Substitutions in a nanobody directed at a Coriobacteriia methyltransferase

The target is a 3-demethylubiquinone-9 3-methyltransferase from Coriobacteriia, possibly a single domain of it.

Target sequence: MRDNEHSQYQTVLPGDTGAPEYGELQHLVDGLFEDDPKRLVSKIDVLVRADIEGICGDLREVVDLLPGGRYTRRRLCDQMNSIITAHGWGYSYGTVY

Starting binder, a nanobody (VHH) of 123 residues: DVQLVESGGGLVQPGGSLRLSCAASGRTDSILAMGWFRQAPGKEREFIGAILFESGFRYYALSEKGRFTISRDNSKNTLYLQMNSLRPEDTAVYYCAAIVMSPTSENSLIWYWGQGTLVTVSS

Folding the sequences together gives this model.
């Protein structure tokens, strides 16, 4: 017996309580580097894009806590993941790559 | 205390082109980015694209990529939107926006908006 077509109940992954905003930071990172994967982005670039995409709450804090400077994709992801992990947010919001 | 005035809107036939301008005045040295949005009747305001002043990077919303181009005057006081291959669905009020870092709240941005300029695409 399966209720696949309407199954919020299929999202009953045991123990998975990820927030509704799960994946929003990944979308932000993907967008920052979509046109040029090797571009350097500044903290200002990230802040502006986060505002445009409506990133708020805990995920906005991840952006706010970024040190100033310029980032490759790898360095940006490493820094964001450090902040996410320090807050124990990996389960709720995911990490980025 | 940034003021923005859009111009260049009007009636254009499908397939046509139009160039919008946005003149910025006031504290223009504090602007971090400028961009274009549009709002069709009965619809939510939609992001078109922006230019980030520090990097010079331009980025565009998904569906309008390739038809619309954003550029700046060398004086850095005027933003342009070049719209090509216009379609009736592009009919909207087009708004210019400028983004400034808040002086009172770290990492917060202040948005300034122009009055909008109407673009009508119709046969």

The target site includes the helical residues K43, I44, D45, L47, V48, R49, D51, I52, R60 and D64, and loop residues such as E34, D35, R39, V41 and S42. Numbering is sequential along each chain and follows no antibody scheme. All structures and binding outcomes here are predictions, with no experimental measurements behind them. Each trial modifies the parent sequence, the best design so far, which is kept unless a variant improves on it. Substituted residues belong to the binder, and the partners they contact to the target.

Trial 1 combines Y59H in CDR2 with L109V in CDR3. Y59 rests against target R49 and I52, and L109 against L47, V48 and D51. With these substitutions, predicted binding falls sharply. H59 hydrogen-bonds to R49 but leaves I52, while V109 reaches only D51, suggesting that lost hydrophobic contact outweighs the new bond.

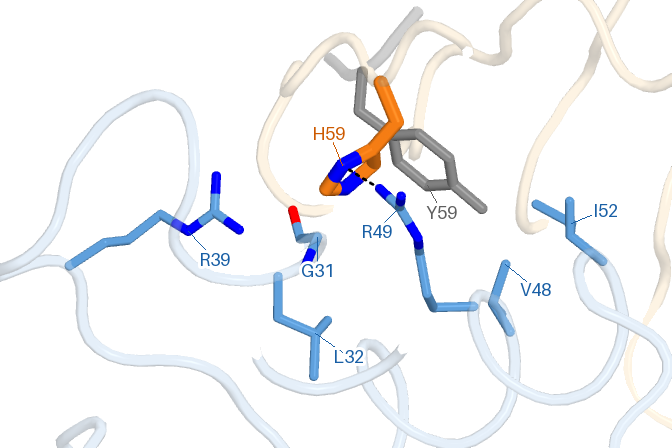
Y59H near target R49 and I52, with the old side chain gray, the new one orange and target residues blue. The close-ups each come from a single predicted structure, whose polar contacts are dashed; some don't hold up in repeat predictions, and the text doesn't count them.

Trial 2 makes L32I in CDR1 and W111M in CDR3. Binder L32 touches target I44, while W111 hydrogen-bonds to D51 and touches I52. The binder is predicted to bind far worse. I32 moves to V48 and M111 holds no steady contact, so the lost bond to D51 may contribute.

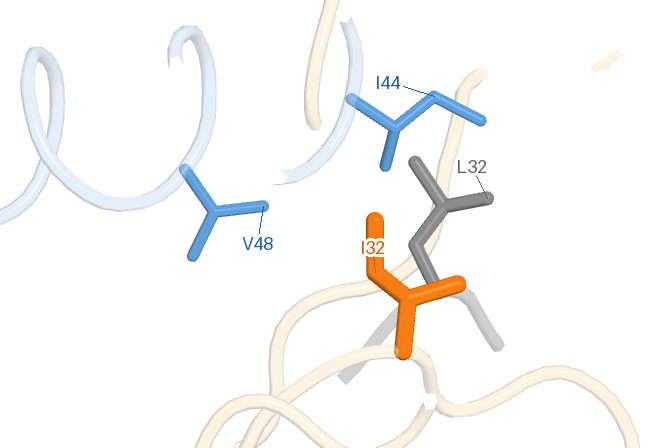
L32I beside target I44 and V48.

Trial 3 introduces F57M, at a CDR2 position lying against target R39, and L109F, over L47, V48 and D51. The modelled binder engages the target about as before. Both positions keep their partners and M57 adds target L32, while binder N107 trades its K43 hydrogen bond for contact with L47. Gains and losses appear to balance, and the parent sequence stays.

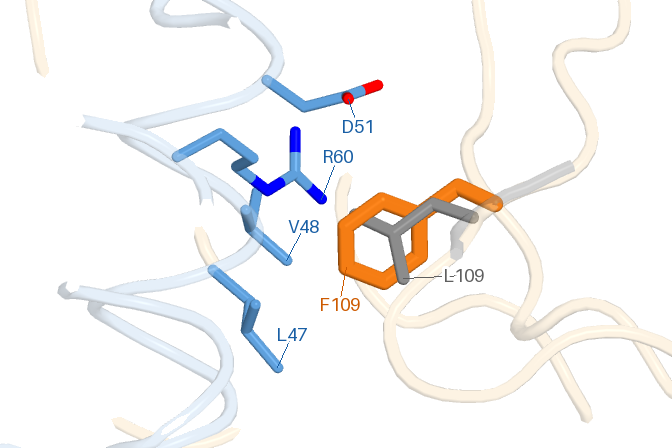
L109F among target L47, V48, D51 and R60.

Trial 4 pairs N107S with W111F. N107, in CDR3, hydrogen-bonds to target K43, makes a backbone hydrogen bond to R60 and touches D64; W111 meets D51 and I52. The variant probably binds much worse. The bonds to K43 and D51 vanish, plausibly because serine is too short and phenylalanine has no donor.

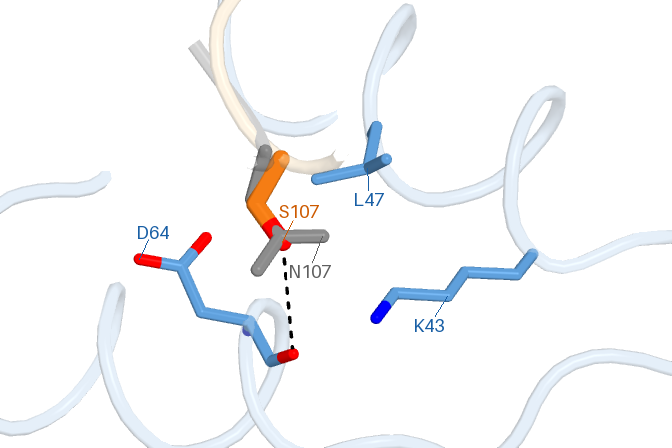
N107S with target K43, L47 and D64.

Trial 5 makes Y59D, beside target R49 and I52, and N107W, beside K43, R60 and D64. The variant is expected to bind less tightly than the parent sequence. D59 forms a salt bridge with R49, and W107 lies across K43, I44 and L47. These gains apparently cannot replace the tyrosine's packing and the asparagine's hydrogen bonds.

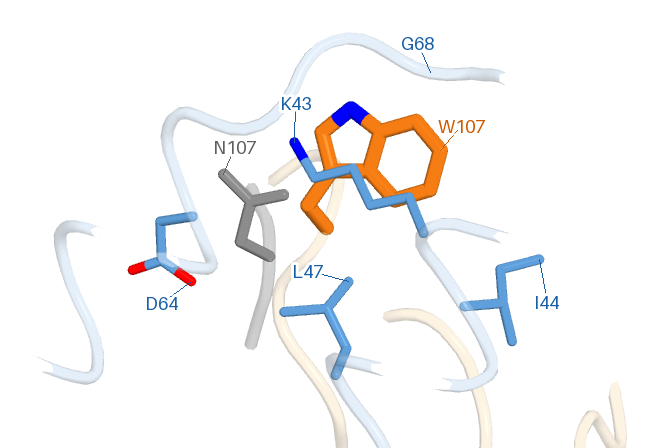
N107W with target K43, I44, L47 and D64.

Trial 6 combines E106P, at a CDR3 position with no steady partner, and W111Y, against target D51 and I52. Predicted binding rises, and both substitutions are carried forward. Y111 keeps the D51 hydrogen bond but leaves I52, P106 makes no lasting contact, and binder N107 gains L47. Tyrosine may be a better-fitting donor, or proline may stiffen the loop.

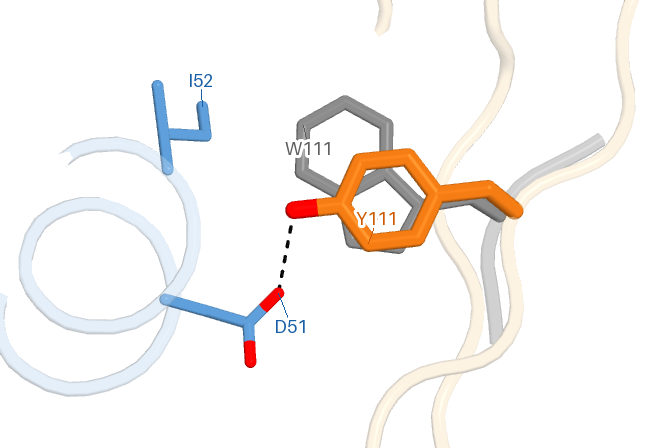
W111Y beside target D51 and I52.

Trial 7 makes L52V and F57I in CDR2, where L52 touches target D45 and V48, and F57 touches R39. The binder is predicted to bind better and becomes the parent sequence. The smaller, branched side chains keep the same partners, so the contacts do not explain the gain.

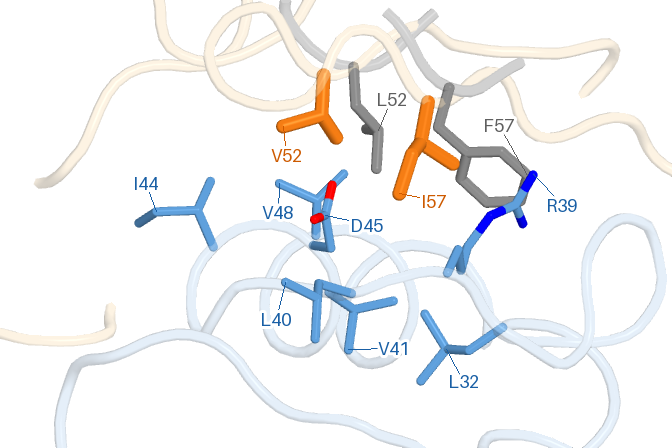
F57I and L52V with target R39, V41, D45 and V48.

Trial 8 introduces I57T, against target R39, and Y111H, at the hydrogen bond to D51. The modelled binder now binds much less readily. Both positions retain their contacts, although binder K65 loses a salt bridge to E34, which binder L62 now touches. These changes do not clearly account for so large a loss.

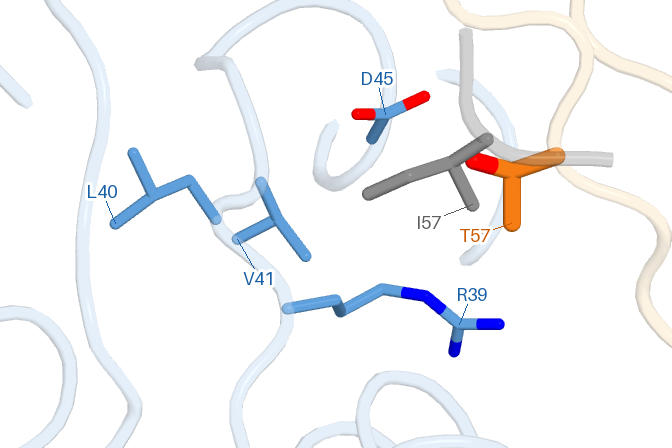
I57T near target R39, L40, V41 and D45.

Trial 9 pairs V52Y with E54T. V52 sits against target D45 and V48, whereas E54 only grazes S42 and I44. The variant probably binds far worse. Y52 adds R49, and T54 touches I44 and hydrogen-bonds to D45, but binder A33 loses V48. The bulky tyrosine may disturb the neighbouring fit despite the added contacts.

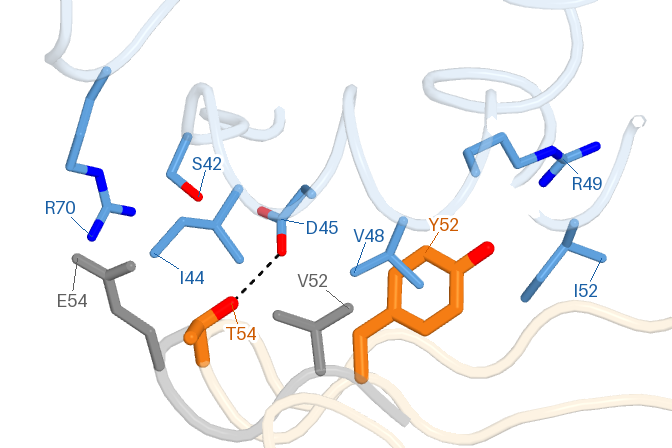
V52Y and E54T with target I44, D45, V48 and R49.

Trial 10 makes M101I and L109F in CDR3. M101 brushes target I44 and L47, and L109 here touches V48 and D51. Binding is expected to be weaker than for the parent sequence. F109 adds L47, but I101 has no steady partner, binder L32 leaves I44, and N107 loses its K43 bond. That bond also disappears in trial 3, hinting that F109 displaces its neighbour.

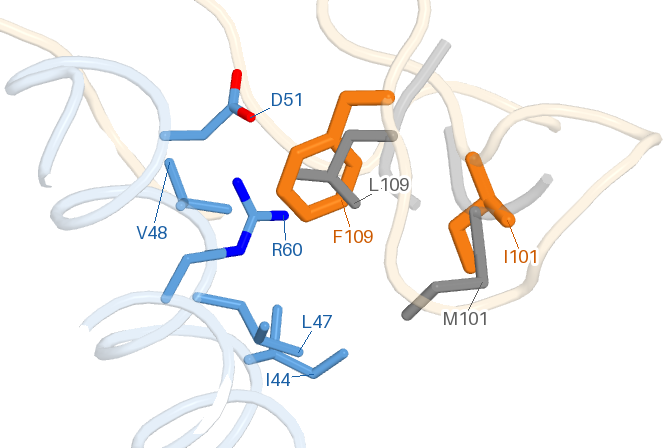
L109F and M101I with target I44, L47, V48 and D51.

Trial 11 combines E54W, marginally in reach of target S42 and I44, with N107Q, at the contacts to K43, R60 and D64. Predicted binding drops steeply. W54 merely skims S42, and Q107 keeps R60 and D64 but loses K43, although binder I99 gains I52. The longer amide may be poorly placed, while tryptophan finds little to rest on.

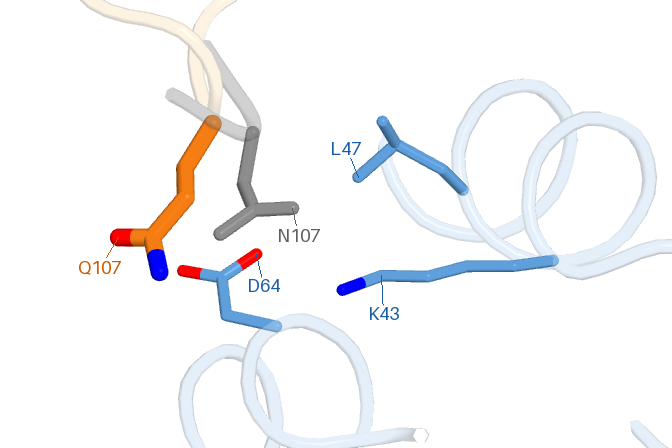
N107Q with target K43, L47 and D64.

Trial 12 makes A50I and R58I in CDR2. A50 scarcely reaches target I52, and R58 has no steady partner. The binder is predicted to bind better, and both substitutions are retained. I50 covers V48 and I52, while I58 only brushes D35. Binder E54 gains S42 and Y59 gains D45, though A33 leaves V48. Filling space over the hydrophobic patch is a plausible cause, but neither substitution is tested alone.

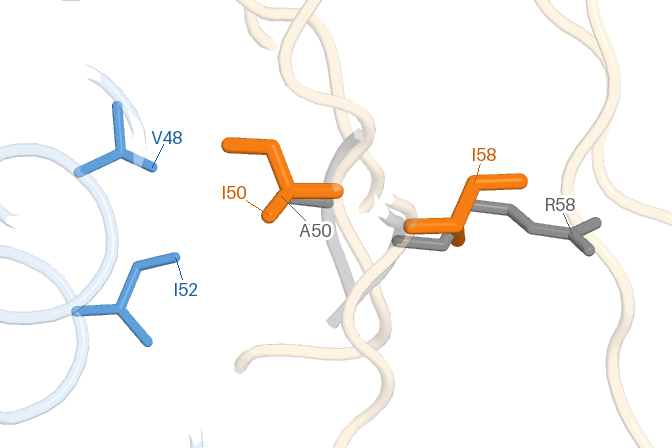
A50I and R58I with target V48 and I52.

Trial 13 introduces V52G and I57T. V52 now touches target I44, D45 and V48, and I57 touches R39 and V41. The modelled binder binds far less readily. Its pose shifts, leaving G52 faintly in touch with D51 and T57 without a steady partner, which suggests that these hydrophobic side chains help seat CDR2.

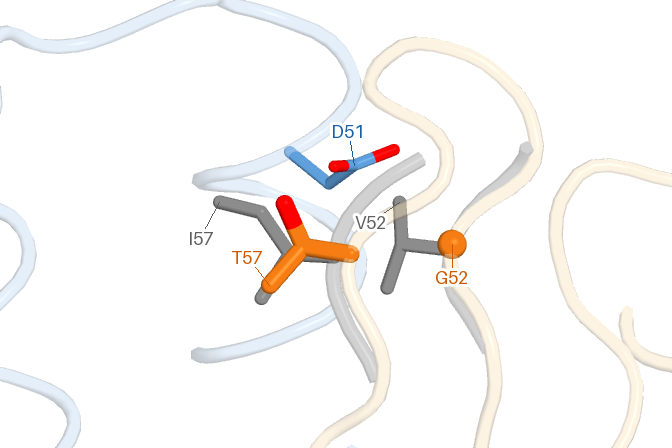
I57T and V52G with target D51, the old binder laid onto the new pose.

Trial 14 pairs I57H, against target R39 and V41, with Y59K. Y59 now touches target L32, D45 and R49 and hydrogen-bonds to D45. The variant probably binds much worse. The binder shifts, H57 keeps only R39, and K59 lies close to R49, where charge repulsion may compound the lost packing.

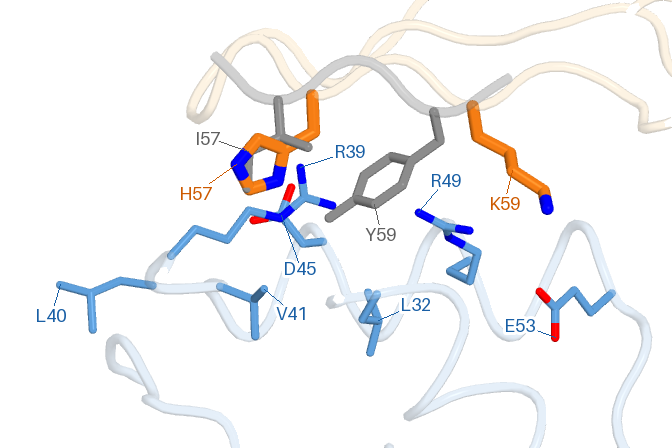
Y59K and I57H with target R39, V41, D45 and R49.

Trial 15 makes I50E, over target V48 and I52, and Y59K, beside target L32, D45 and R49. The variant is expected to bind less tightly than the parent sequence. E50 keeps its partners, while K59 bonds to the G31 backbone and forms a salt bridge with D35, close to positively charged R39. Placing a carboxylate on hydrophobic surface and removing the aromatic ring may both be costly.

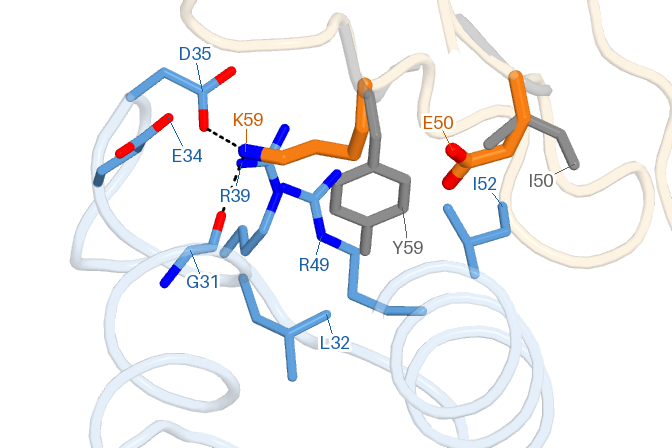
Y59K and I50E with target G31, D35, R39 and I52.

Trial 16 combines N107E, at the hydrogen bonds to target K43, R60 and D64, with L109D, over L47, V48 and D51. Predicted binding goes down sharply. E107 retains only glancing contacts, D109 forms a salt bridge with R60 but sits against D51, and binder Y111 loses its D51 bond. Target D51 and D64 probably disfavor added negative charge.

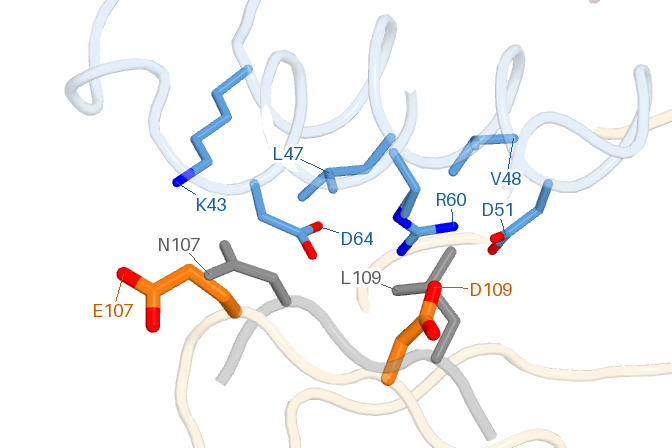
N107E and L109D with target K43, D51, R60 and D64.

Trial 17 makes I50G and Y59G, where I50 covers target V48 and I52, and Y59 meets target L32, D45 and R49. The binder is predicted to bind worse. The glycines make little or no contact. New contacts from binder A33, Y60 and L62 to target V48, R49 and H27, respectively, may partly offset the missing side chains.

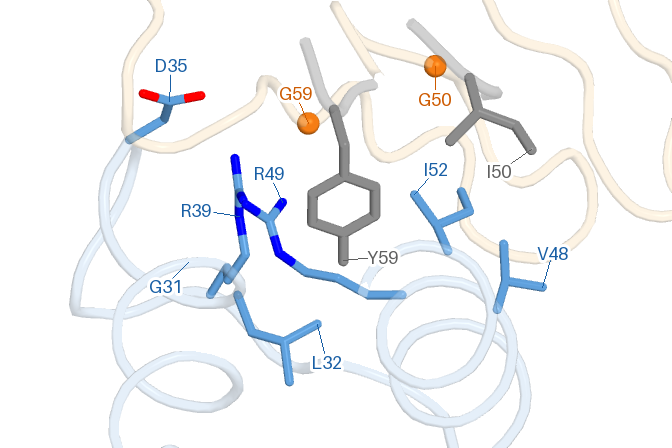
Y59G and I50G with target D35, V48, R49 and I52.

Trial 18 introduces Y59R, beside target L32, D45 and R49, and L109T, over L47, V48 and D51. The modelled binder binds much less readily. No reliable arrangement of the complex emerges, so the loss cannot be traced to particular contacts.

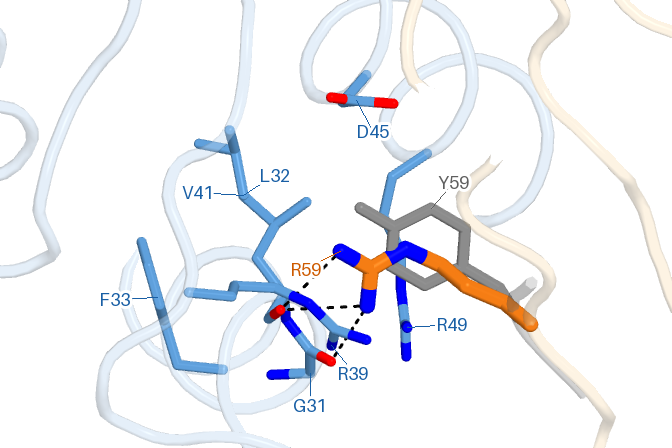
Y59R with target L32, R39, D45 and R49.

The best design overall comes from trial 12. It carries A50I, L52V, F57I, R58I, E106P and W111Y, has a confidently modelled interface, and is predicted to bind far better than the starting binder.

Final sequence: DVQLVESGGGLVQPGGSLRLSCAASGRTDSILAMGWFRQAPGKEREFIGIIVFESGIIYYALSEKGRFTISRDNSKNTLYLQMNSLRPEDTAVYYCAAIVMSPTSPNSLIYYWGQGTLVTVSS

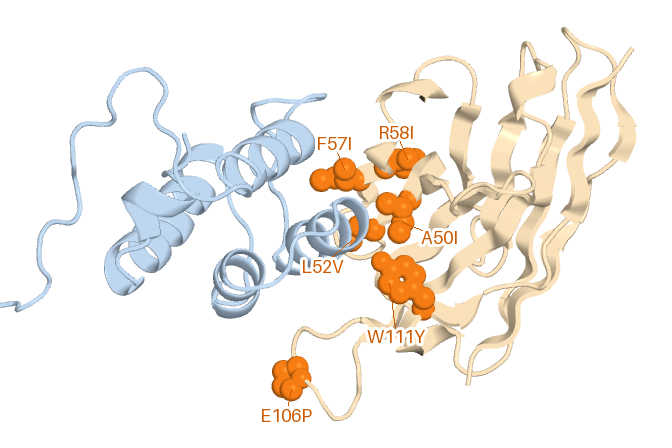
The final complex, with the target pale blue, the binder pale orange and side chains that differ from the start as orange spheres.

Although paired substitutions leave individual contributions uncertain, the predictions favor hydrophobic cover for target I44, L47, V48 and I52, supplied by binder L32, F47, I50, V52, I99 and L109, with I57 against target R39 and V41. Around this core they favor well-placed neutral polar groups: tyrosine at binder position 59 for target D45 and R49, asparagine at 107 for K43, R60 and D64, and tyrosine at 111 for D51. Binder K65 adds salt bridges to target E34 and D35. The predictions disfavor variants with glycine in the CDR2 contact surface, a bulky ring at binder position 52, polar residues at 57, shorter side chains at 109, or charges at 50, 59, 107 and 109, even where a new salt bridge forms.